A binder for this site on the GIY-YIG domain-containing protein from Candidatus Peregrinibacteria has a mixed surface to satisfy. Greasy side chains must be covered, a strand offers backbone groups for hydrogen bonding, and lysines sit close by. Our candidate is a 75-residue helical minibinder. Plausible as they may look, all the structures and binding effects here are computed, not measured.

Target: MLLRKSSCVSIKIAEMTDKKASIQGIYFIRNAKTGEMYVGSAKNIQKRLSAHIIDLVSGTHINPLLQESWEKFGPTSFAFGILEIVHAIEELSDKEISWIVKLDAVNNGFNVKSNQHKFRTHIKINPDTHWELEELELGSMNSTLANLLKYYRKHH

Starting binder: MSDDLDDFFNNKYSDEEIEEMAEKFVKKYGPDASEEKKLIYLFSVYINIRLFSPYMSKDELIEYLEALIEVMKEL

In the starting model, the binder's second helix lies along the target's strand from Phe78 to Ile85. Its third helix and tail reach the target's Phe28, Arg30 and Met37.

## Step 1: Position 48

Asn48→Asp, in the binder's second helix, ranks far lower than the starting design. Asn48 hydrogen-bonds to the backbone of the target's Phe80, while the variant has no reliable placement. Aspartate is similar in size but lacks the amide hydrogen donor, and probably brings a poorly compensated charge against the strand.

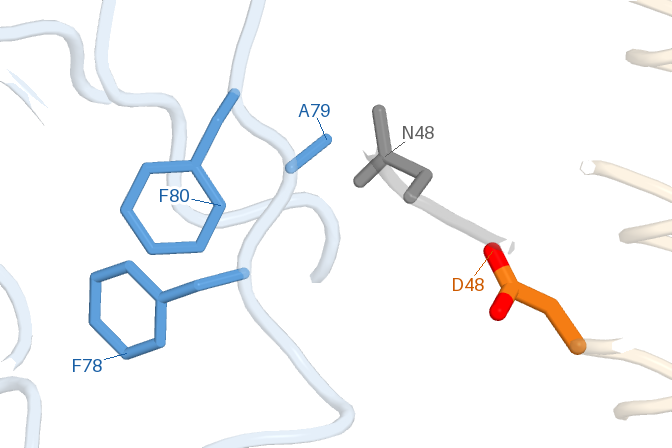
Asn48→Asp overlaid on the earlier pose near Phe78, Ala79 and Phe80, with the old side chain gray, the new one orange and target residues blue. In every panel, a dashed line is a polar contact in that particular model; the text follows the consensus of the predictions, so the two can differ.

## Step 2: Position 43

Phe43→Glu outperforms the starting design in silico and becomes the working design. The phenylalanine rested on the target's Ile23 and Ile82. Glutamate keeps the Ile23 contact and forms a salt bridge with the target's Lys20, suggesting that this spot rewards a carbon stem with an acidic tip. The pose also shifts, bringing binder Tyr46 against Lys20 and binder Ile47 against the target's Gln46.

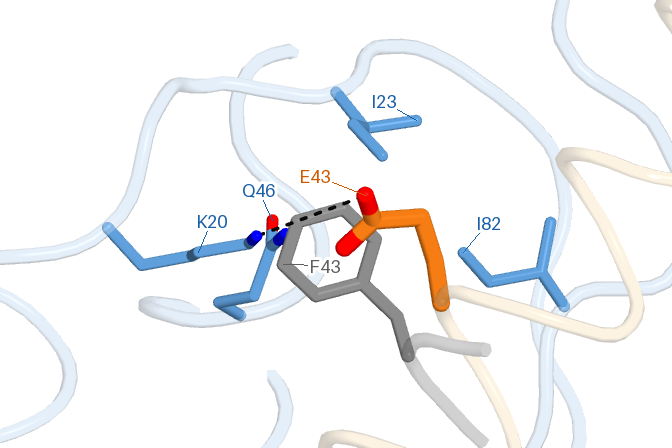
Phe43→Glu with the target's Lys20, Ile23, Gln46 and Ile82.

## Step 3: Positions 46 and 72

With Tyr46→Met/Met72→Val, the design ranks far lower, and no convincing complex emerges. Tyr46 lay against the target's Lys20, and Met72, in the third helix, against its Phe28. Losing either the broad ring or methionine's reach could be responsible.

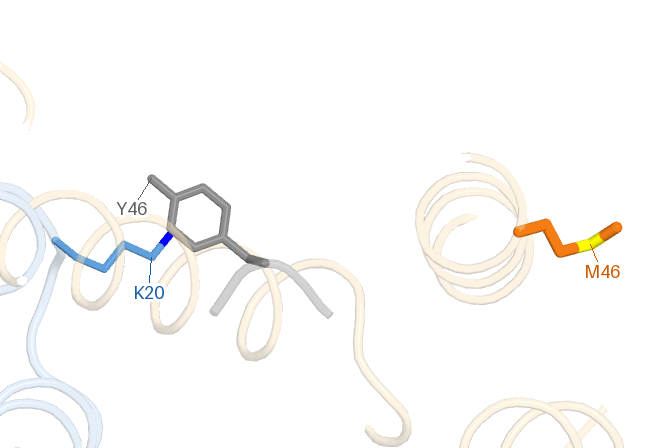
Tyr46→Met overlaid on the earlier pose beside the target's Lys20.

## Step 4: Positions 40 and 64

Ile40→Tyr/Tyr64→Leu underperforms heavily in silico. Ile40 fits against the target's Ile82, Glu84 and Ile85, while Tyr64 hydrogen-bonds to the backbone of its Phe78. The variant's placement is uncertain. Tyrosine may crowd the first site, and leucine has no hydroxyl for the second, but the effects cannot be separated.

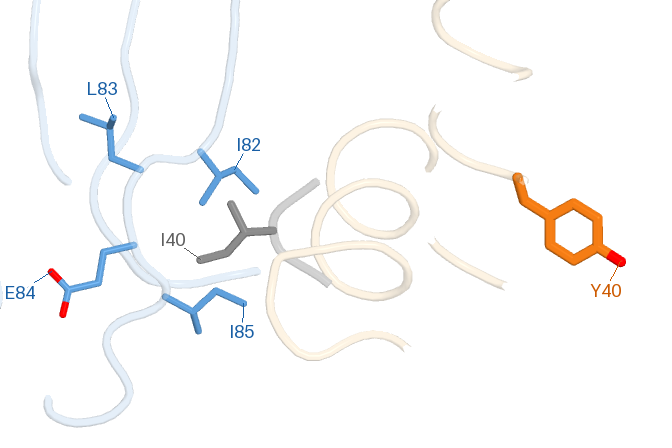
Ile40→Tyr overlaid on the earlier pose near the target's Ile82, Leu83, Glu84 and Ile85.

## Step 5: Positions 36 and 43

The pair Glu36→Gln/Glu43→Asp ranks lower than the working design. Glu36 touched the target's Ile85, whereas glutamine finds no lasting partner. Asp43 still meets Ile23 but loses the Lys20 salt bridge, perhaps because it is one carbon shorter. The pose moves, and binder Leu39 also lets go of Ile85. Either substitution may contribute.

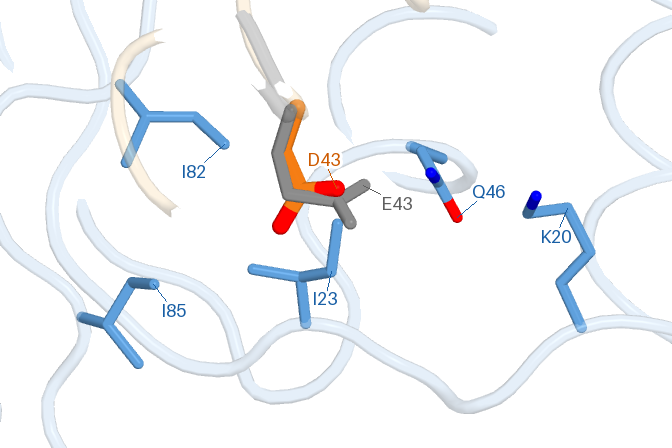
Glu43→Asp with the target's Lys20, Ile23, Gln46, Ile82 and Ile85.

## Step 6: Position 43

Glu43→Pro ranks far lower, leaving no dependable pose. Proline cannot replace glutamate's salt bridge to the target's Lys20. It also lacks a backbone NH, so it probably distorts the helix that carries much of the interface.

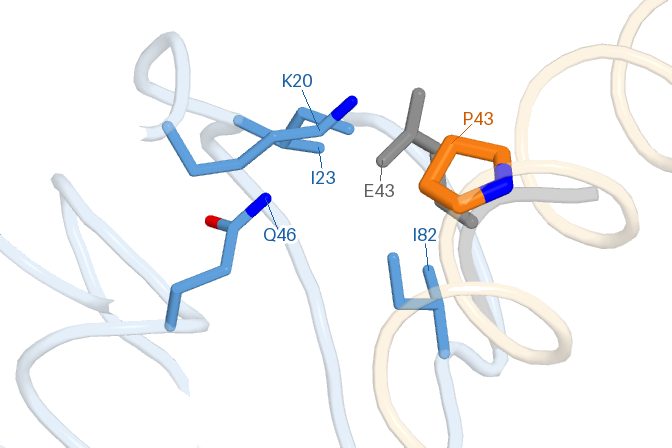
Glu43→Pro overlaid on the earlier pose near the target's Lys20, Ile23, Gln46 and Ile82.

## Step 7: Positions 43 and 75

In silico, Glu43→Arg/Leu75→Glu underperforms by a wide margin. Arginine would put a positive charge where glutamate paired with the target's Lys20. The terminal Leu75 nestles among the target's Phe28, Met37, Leu83 and Leu103, a greasy setting for a carboxylate. Either mismatch could explain why the variant cannot be placed with confidence.

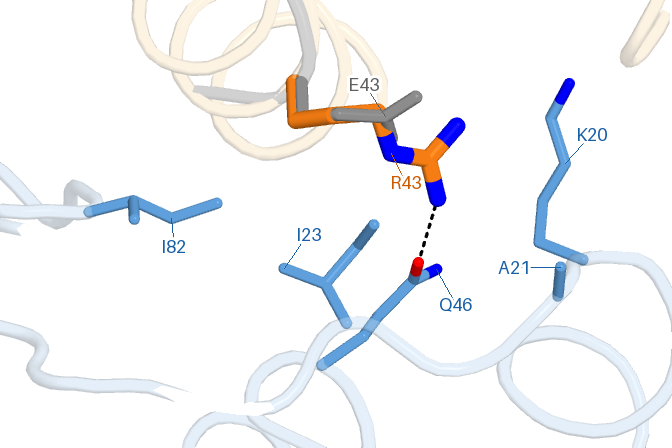
Glu43→Arg with the target's Lys20, Ala21, Ile23, Gln46 and Ile82.

## Step 8: Position 4

Asp4→Tyr, in the binder's opening loop, ranks about level with the working design and is not kept. Aspartate had no consistent partner, while tyrosine reaches the target's Val57. Binder Leu5 and Ile47 also pick up the target's Ile54 and Leu49, respectively. Extra contacts alone evidently need not improve predicted binding.

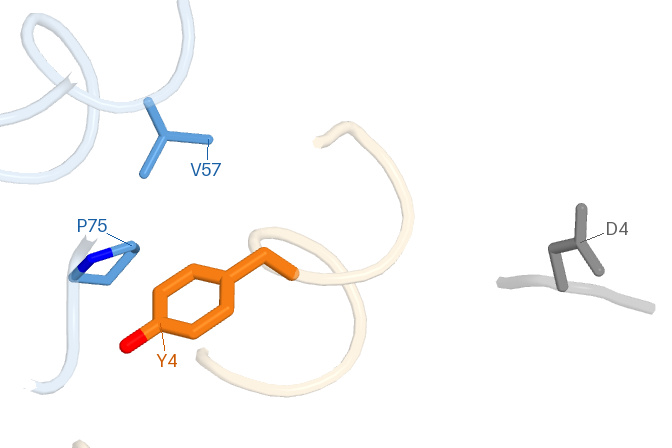
Asp4→Tyr near the target's Val57 and Pro75, with the old binder overlaid on the new pose.

## Step 9: Positions 8 and 52

Phe8→Leu/Phe52→Tyr ranks far below the working design, with no trustworthy pose. By now, loop residue Phe8 has no stable hold on the target, while Phe52, in the second helix, sits against its Thr76 and Phe80. That makes the added hydroxyl the likelier culprit, though this pair alone cannot establish it.

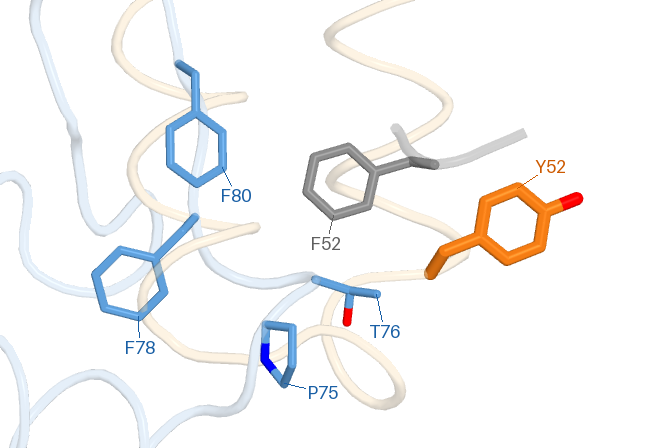
Phe52→Tyr overlaid on the earlier pose near the target's Pro75, Thr76, Phe78 and Phe80.

## Step 10: Positions 8 and 11

Phe8→Met/Asn11→Trp leaves the ranking essentially unchanged and is set aside. Neither residue at position 8 engages the target consistently. Asn11 only grazed the target's Lys12, and tryptophan settles on its Met16 instead. This loop seems to tolerate added hydrophobic bulk without clear benefit.

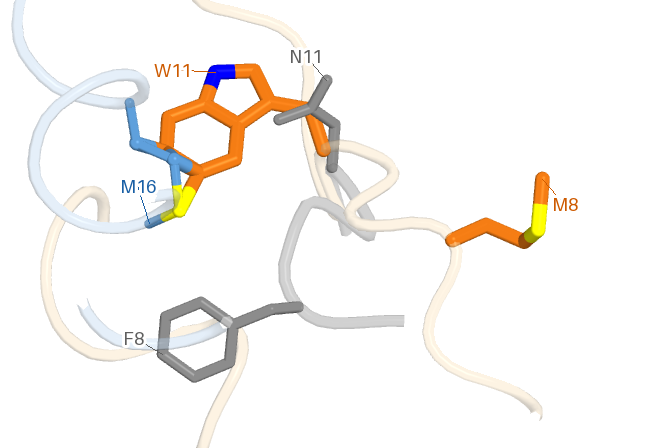
Phe8→Met/Asn11→Trp near the target's Met16, with the old binder overlaid on the new pose.

## Step 11: Positions 8 and 47

Phe8→Trp/Ile47→Phe strongly outperforms the working design in silico, and both substitutions carry forward. Ile47 touched only the target's Gln46, but phenylalanine spans Gln46, Leu49, Ile53 and Phe80. The ring appears to fill a largely hydrophobic space between a target helix and strand. Trp8 makes no persistent contact here, so Phe47 is the more plausible source of the gain, although it is not tested alone.

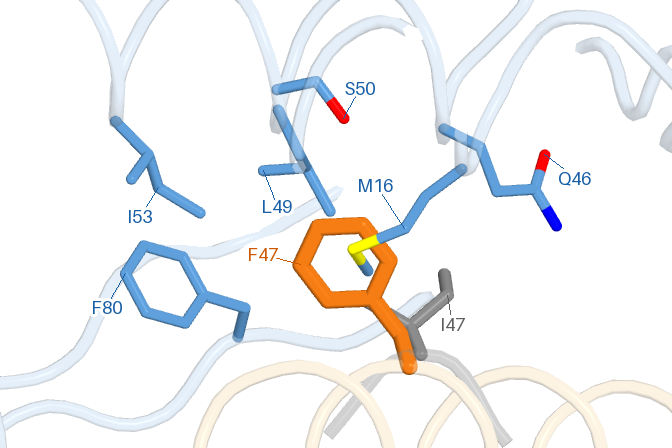
Ile47→Phe with the target's Met16, Gln46, Leu49, Ser50, Ile53 and Phe80.

## Step 12: Position 52

On its own, Phe52→Tyr ranks far lower. Phe52 is now surrounded by the target's Pro75, Thr76, Phe78 and Phe80, and the tyrosine variant has no well-defined pose. Only a hydroxyl differs, which suggests that the pocket lacks room or a hydrogen-bond partner for it. This substitution could also account for step 9.

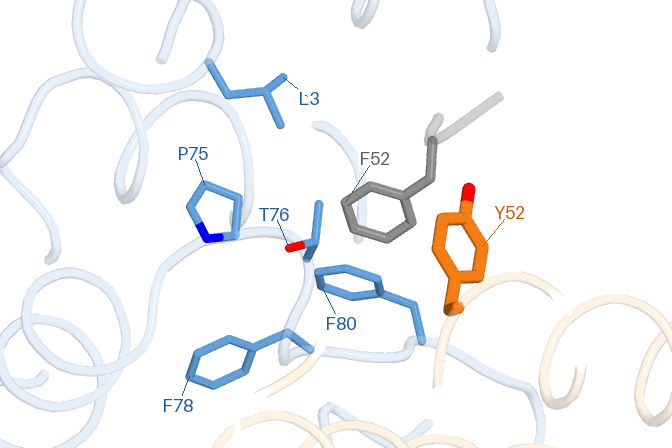
Phe52→Tyr overlaid on the earlier pose near the target's Leu3, Pro75, Thr76, Phe78 and Phe80.

## Step 13: Positions 50 and 75

Arg50→Leu/Leu75→Met underperforms sharply in silico, and the binder's position becomes uncertain. Arg50 lay against the target's Met16, and Leu75 against its Phe28, Met37 and Leu83. Both replacements are hydrophobic and look reasonable for such partners, so the contacts do not explain the drop.

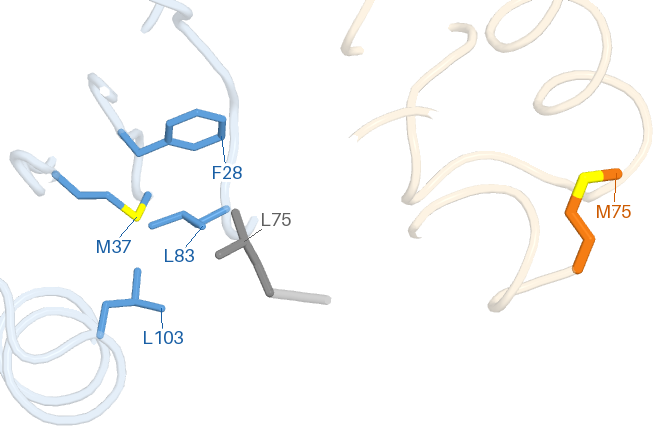
Leu75→Met overlaid on the earlier pose near the target's Phe28, Met37, Leu83 and Leu103.

## Step 14: Position 67

Ala67→Asp, in the third helix, ranks far lower and yields no credible complex. Alanine has no regular target contact to lose. Aspartate may instead weaken the helix, or add charge and bulk where only a small side chain fits.

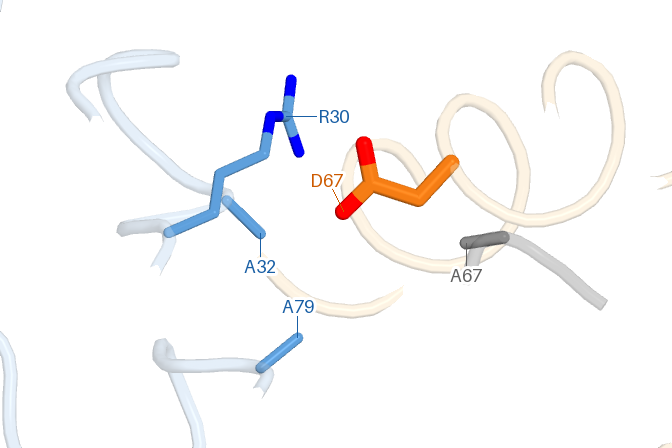
Ala67→Asp overlaid on the earlier pose near the target's Arg30, Ala32 and Ala79.

## Step 15: Positions 9 and 25

Phe9→Glu/Phe25→Leu ranks higher and becomes the working design. Phe9 touched the target's Cys8, Val9 and Lys12, while glutamate keeps only Lys12. An acid may suit that lysine, though no salt bridge is seen. Position 25, in the first helix, has no steady target contact before or after, and binder Leu68 gains one with the target's Phe28. Neither substitution can take sole credit.

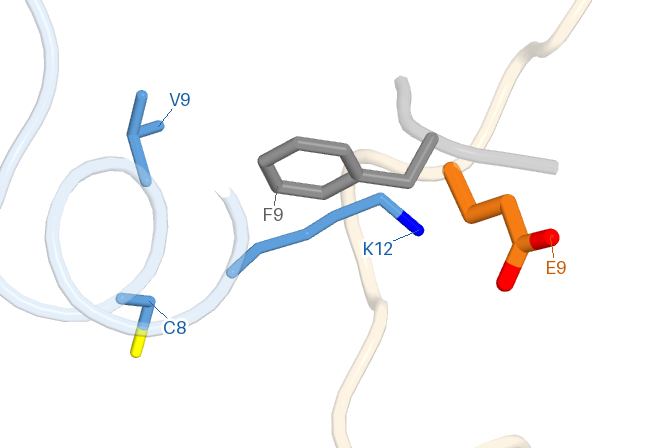
Phe9→Glu with the target's Cys8, Val9 and Lys12.

## Step 16: Position 52

Applied to this working design, Phe52→Tyr ranks far lower. Phenylalanine contacts the target's Pro75, Thr76 and Phe80, and tyrosine again leaves the pose unresolved. The repeated result points to the pocket itself disfavoring the hydroxyl.

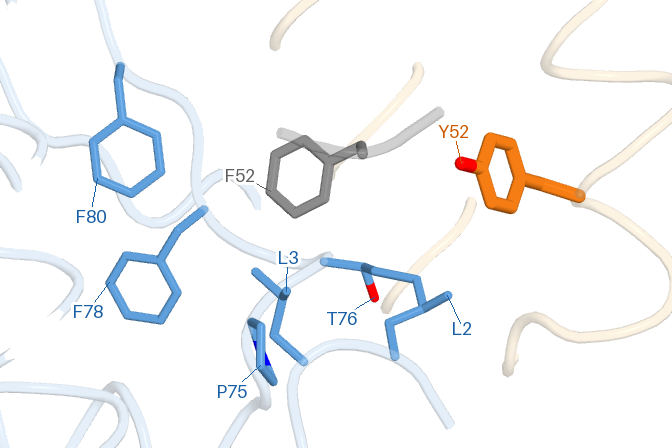
Phe52→Tyr overlaid on the earlier pose near the target's Leu2, Leu3, Pro75, Thr76, Phe78 and Phe80.

## What this target wants

The best design comes from step 15 and carries Phe8→Trp/Phe9→Glu/Phe25→Leu/Phe43→Glu/Ile47→Phe. It ranks far higher than the start, with a confidently predicted interface.

Final binder: MSDDLDDWENNKYSDEEIEEMAEKLVKKYGPDASEEKKLIYLESVYFNIRLFSPYMSKDELIEYLEALIEVMKEL

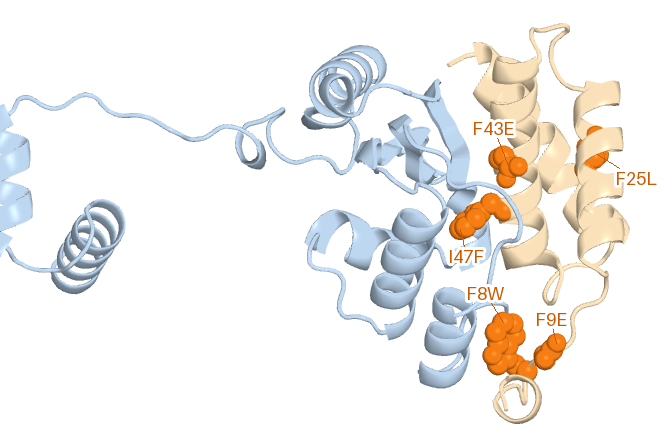
The final complex, with the target pale blue, the binder pale orange and side chains that differ from the start as orange spheres.

The predictions favor a hydrophobic center on the binder's second helix, with Phe47, Leu51 and Phe52 gathered around the target's Phe80. Binder Leu39 and Ile40 cover the target's Ile85, while Leu68, Met72 and Leu75 cover its Phe28. Neutral polar groups hydrogen-bond to the strand backbone: binder Ser44 to Ile82, Asn48 to Phe80 and Tyr64 to Phe78. At binder position 43, glutamate is favored, apparently for having both the charge and the reach to meet the target's Lys20.

The clearest things to avoid, according to the models, are a hydroxyl on the ring at 52, aspartate at 48 or 67, and proline at 43. Substitutions at 40, 46, 50, 64, 72 and 75 fare poorly only in pairs here, so the case for preserving each is less certain. Adding aromatic bulk at loop positions 4 and 11 brings no clear predicted gain.